Mutating a minibinder against the ribonuclease VapC

The target was the ribonuclease VapC from Bacillota, possibly a single domain of it, with the sequence: MGIVIDTSVIIGFLRGHEPDKSCFAALLNTGEGVLTAVTLFELRVGLEQDSKKVRLIEKMYRLLGVLPFDMDAAACAAEIEKQLRVHGQTIGTRDVFIAGICMANRIPIVTGNAAHFARIDGLQVFTPTQITQ

The starting design was a 76-residue minibinder: GLKEKVEELREAVEEFIARGSDDIEEFKEEEDRLYDMVRDLMDELEREDADDDLFDDAADLMLVLVEAWQKWLKEQ

All structures and outcomes described here were computed rather than measured, by predicting each complex and assessing its interface.

The binder lay against the target with its second and third helices. On helix 2, K28 paired with target E18, and E31 and D32 with target K21. Binder Y35, M62 and V66 gathered around target F13, while binder M42, A59 and L63 met target L56. An acidic stretch of the binder, from D43 to D60, faced target K52, K53, R55 and K59. Farther along helix 3, binder E67 and Q70 rested on the target helix running from A25 to N29. Each variant was made from, and compared with, the best design so far, called the parent.

1. D52E lengthened an aspartate on binder helix 3 that formed salt bridges with target K52 and R55 and lay against R55. Predicted binding was reduced, and the parent was kept. The glutamate held on to R55 but no longer paired with K52. The shorter side chain seemed better placed to reach both charges, though that need not have been the whole explanation.

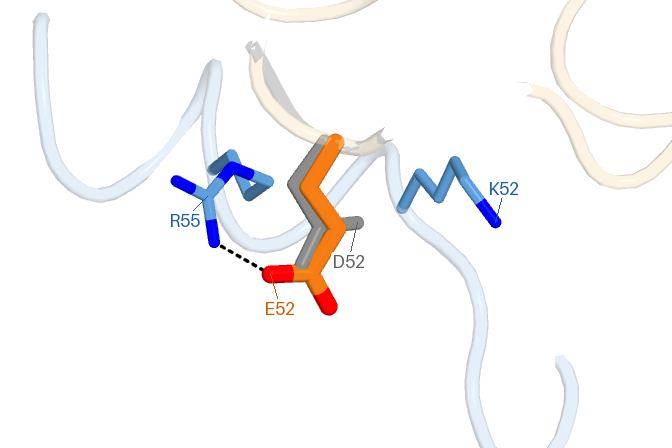
D52E is shown with target K52 and R55, with the old side chain in gray, the new one in orange and target residues in blue. Only one of the repeated predictions is pictured each time, with dashes for its possible hydrogen bonds; a bond that most other predictions lack is treated as absent in the text.

2. K71R exchanged one positive residue for another on binder helix 3, where the lysine only grazed target N29. The calculation had no clear preference, so lysine stayed. Arginine also just brushed N29, which suggested that this position lay too near the edge of the interface for the swap to matter.

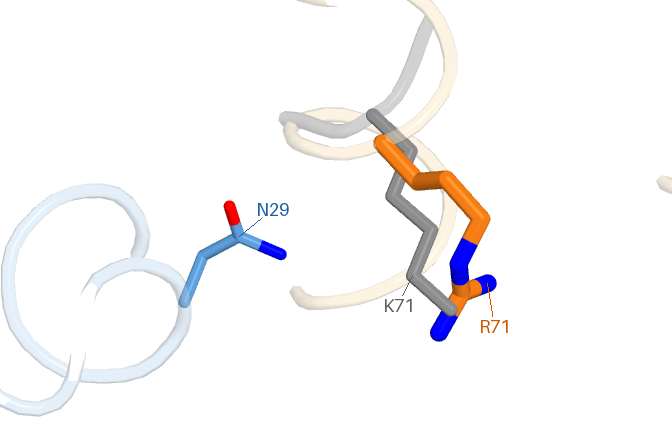
K71R is shown beside target N29.

3. Y35F removed the hydroxyl from a tyrosine on binder helix 2 that sat against target F13, G16 and K21 and made a hydrogen bond to the F13 backbone. The mutation was predicted to improve binding, and this variant became the parent. Phenylalanine lost the hydrogen bond but kept the same packing partners. A hydroxyl must shed water to enter an interface, and here its hydrogen bond may not have repaid that cost.

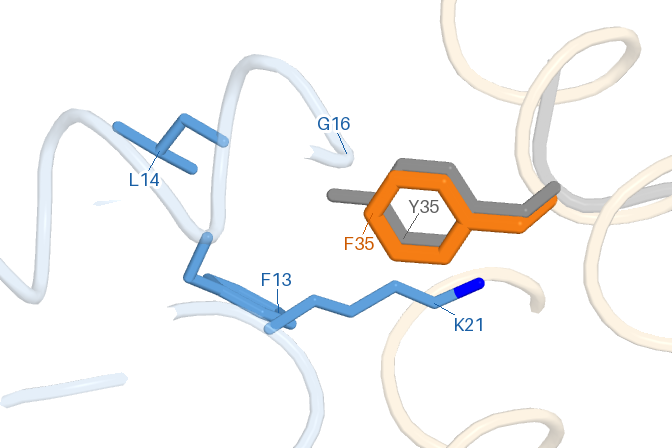
Y35F is shown among target F13, L14, G16 and K21.

4. V66F put an aromatic ring on binder helix 3 in place of a valine nestled against target F13 and A25. The variant was a far poorer predicted binder and was dropped. It could not be placed on the target with confidence, so its contacts were uncertain. One plausible reading was that the ring was too large for the space valine had filled.

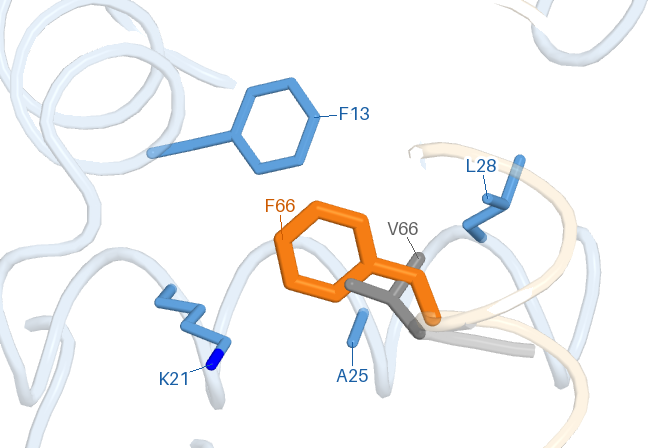
V66F is shown with target F13, K21, A25 and L28.

5. E46D shortened a glutamate on binder helix 2 that lay against target S51 and K52, with hydrogen bonds to S51 and the K52 backbone. The calculation favored the mutation, and it was carried forward. Aspartate made the same contacts, while binder A59 and L63 lost their contact with target L56. These changes did not explain the gain, although a shorter side chain may give up less freedom in forming the same bonds.

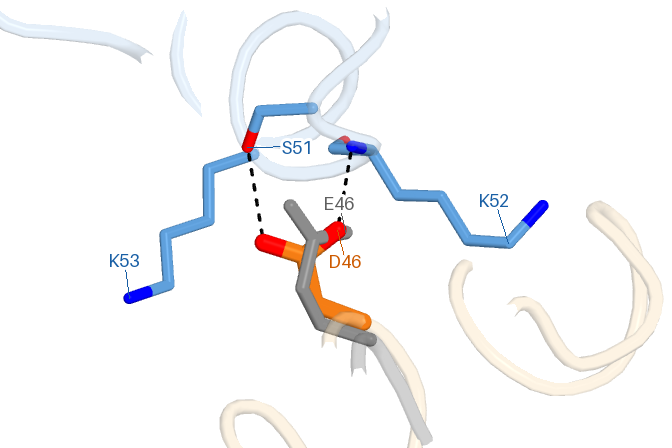
E46D is shown beside target S51, K52 and K53.

6. E31S placed a small, neutral residue on binder helix 2, where glutamate formed a salt bridge with target K21. Predicted binding fell sharply, and the glutamate was retained. Serine found no stable partner on the target. Elsewhere, binder L63 regained target L56, and binder K28 was no longer close to the like charge of K21. Neither apparently made up for the missing salt bridge.

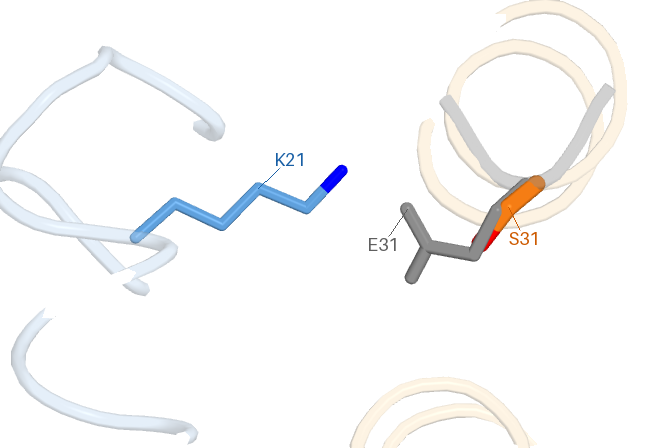
E31S is shown with target K21.

7. D46V replaced the binder aspartate that hydrogen-bonded to target S51 and the K52 backbone with a branched, nonpolar residue. It was strongly disfavored by the calculation and was discarded. Valine touched target D50 and K52, and binder L63 again reached target L56, but both hydrogen bonds were gone. Since glutamate and aspartate had each made them, this site probably called for a side chain able to accept hydrogen bonds.

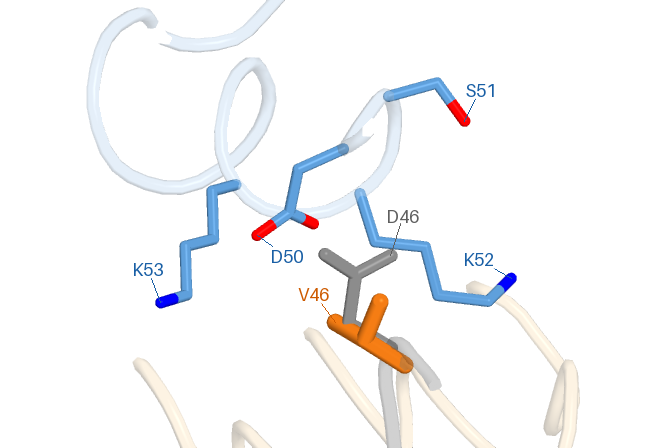
D46V is shown among target D50, S51, K52 and K53.

8. D60E extended the aspartate on binder helix 3 that paired with target K59. Predicted binding was essentially unchanged, and the parent stood. Glutamate preserved the salt bridge, although binder D56 and A59 no longer lay against K59. A flexible lysine could presumably meet an acid of either length.

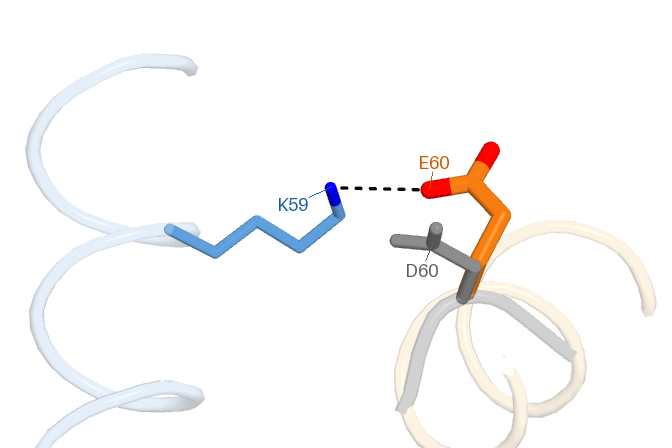
D60E is shown beside target K59.

9. D51P introduced proline into the loop between binder helices 2 and 3, at an aspartate with only a glancing contact to target K52. The variant was neither a better nor a poorer predicted binder and was set aside. Proline had equally little contact with K52. The loop appeared to tolerate both a stiffer backbone and the loss of this charge.

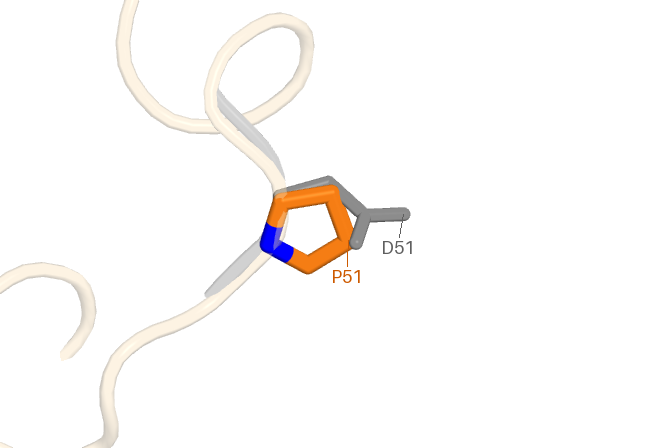
D51P is shown with no target residue near enough to be drawn.

10. K74R changed a lysine near the end of binder helix 3 that scarcely reached target N29. It left predicted binding about where it was and was not adopted. Arginine did form a hydrogen bond to N29. At the rim of an interface, however, water competes for such bonds, which may be why this one added little.

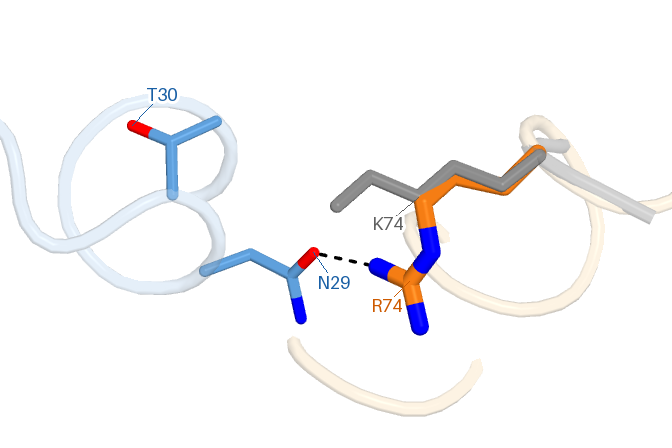
K74R is shown with target N29 and T30.

11. K28Q neutralized a lysine on binder helix 2 that formed a salt bridge with target E18 but also sat near the positive target K21. The mutation was predicted to impair binding, so lysine remained. Glutamine made only faint contact with E18, and binder L63 lost its contact with target K59. The attraction to E18 had probably been worth more than relief from the nearby like charge.

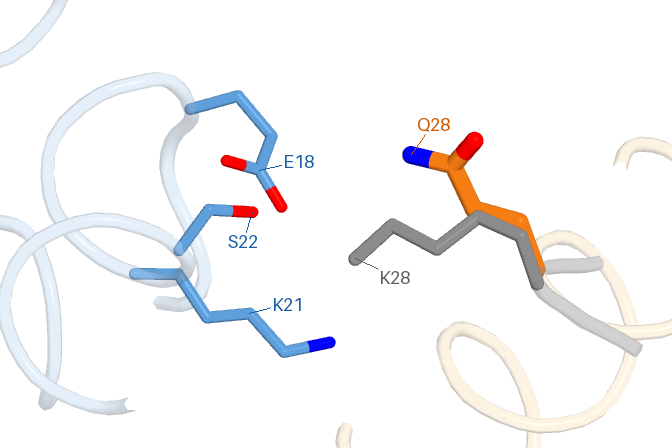
K28Q is shown near target E18, K21 and S22.

12. Q70Y substituted tyrosine for a glutamine on binder helix 3 that rested on target A25, A26 and N29. The calculation rated the variant about level with the parent, which was kept. Tyrosine lay against target A26, N29 and T30, and binder E67 gained contact with N29. The ring seemed to trade one patch of surface for another of similar value.

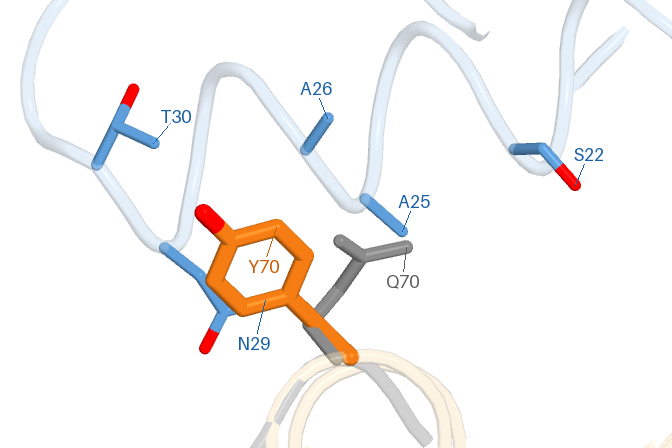
Q70Y is shown with target S22, A25, A26, N29 and T30.

13. E67L put a hydrophobic residue on binder helix 3, where the parent's glutamate only skimmed target L28 and N29. Predicted binding was improved, and the variant became the new parent. Leucine settled against both residues, and binder A59 recovered its contact with target L56. A nonpolar side chain likely suited target L28 better than a carboxylate, which is costly to withdraw from water.

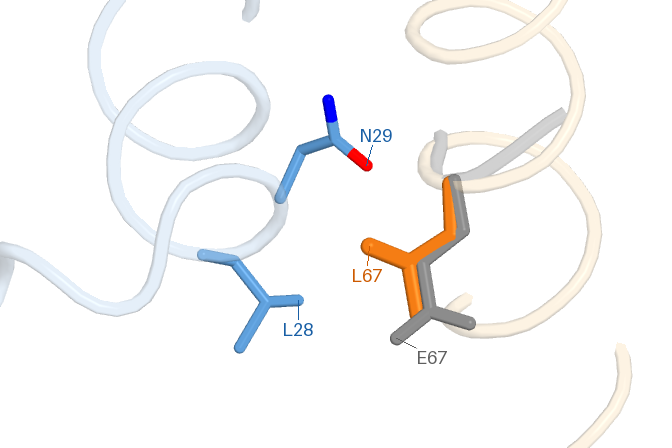
E67L is shown beside target L28 and N29.

14. Q70G removed the binder side chain that lay across target A25, A26 and N29. There was little change in predicted binding, and glutamine stayed. Glycine hardly reached those residues, and binder L67 lost contact with N29. Meanwhile, binder V66 met target F24, and binder W69 lay against target A25 and hydrogen-bonded to target S22. These neighbors may have compensated for what was removed.

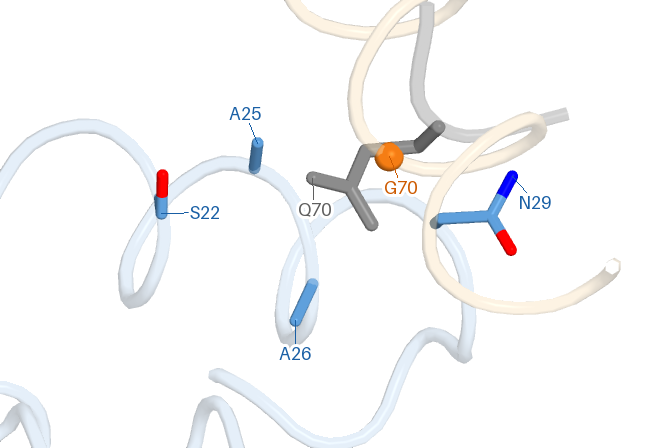
Q70G is shown with target S22, A25, A26 and N29.

15. D52E was tried again, now on a parent carrying Y35F/E46D/E67L, in which the aspartate still bridged target K52 and R55. This time predicted binding was roughly unchanged, and the mutation was not kept. As before, glutamate retained R55 and lost K52. The contacts therefore did not explain the difference from the first variant, and the cost of this mutation may have depended on the rest of the design.

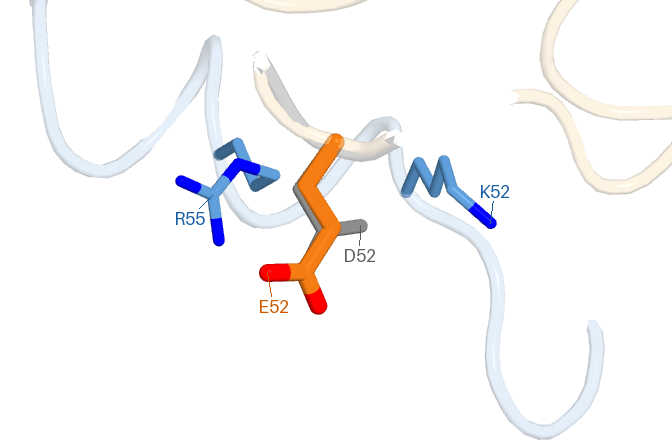
D52E is shown once more with target K52 and R55.

16. L63F enlarged a leucine on binder helix 3 that lay against target L56 and K59. The calculation neither favored nor disfavored it, so leucine was retained. The ring left K59 and touched target F13, F24, L56, M60 and L63. Binder F55 gained contact with target L56, while binder A59 lost it. Reaching more hydrophobic neighbors brought no clear benefit, perhaps because the cost of accommodating the ring offset the added packing.

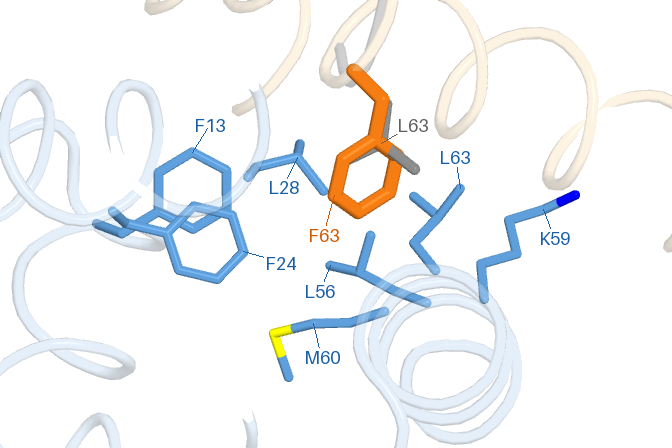
Binder L63F is shown among target F13, F24, L28, L56, K59, M60 and L63.

The best design overall was variant 13, carrying Y35F/E46D/E67L: GLKEKVEELREAVEEFIARGSDDIEEFKEEEDRLFDMVRDLMDELDREDADDDLFDDAADLMLVLVLAWQKWLKEQ

It was a far better predicted binder than the starting design, and its interface was modelled with confidence.

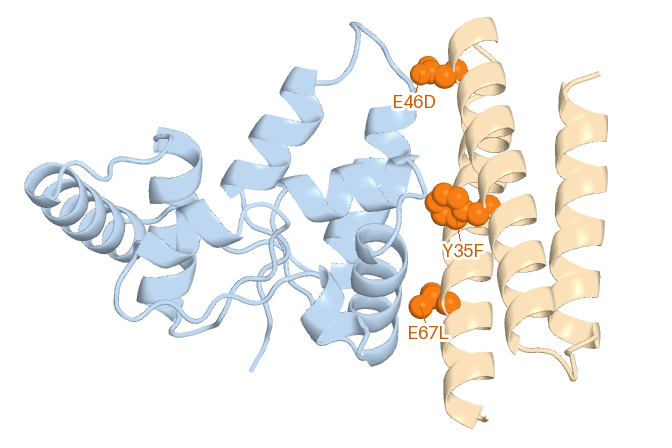
The whole final complex is shown with the target in pale blue, the binder in pale orange and the side chains that differ from the start as orange spheres.

Taken together, the predictions favored a binder with a nonpolar center flanked by matched charges. Around target F13, they preferred phenylalanine to tyrosine at binder position 35, and strongly preferred compact valine to phenylalanine at 66. Leucine was favored over glutamate at binder position 67, beside target L28, while position 63 accepted leucine or phenylalanine.

Among the binder's polar positions, the predictions favored glutamate at 31 for target K21, lysine at 28 for target E18, and a short hydrogen-bond acceptor, aspartate, at 46 for target S51 and the K52 backbone. Acids faced the target's basic patch of K52, K53, R55 and K59, with aspartate the safer choice at binder position 52 and either acid serving at 60. The mutations tried at binder positions 51, 70, 71 and 74 made little difference. The changes to avoid, by these calculations, were a bulky ring at 66, a nonpolar residue at 46, and loss of the charge at 31 or, less severely, at 28.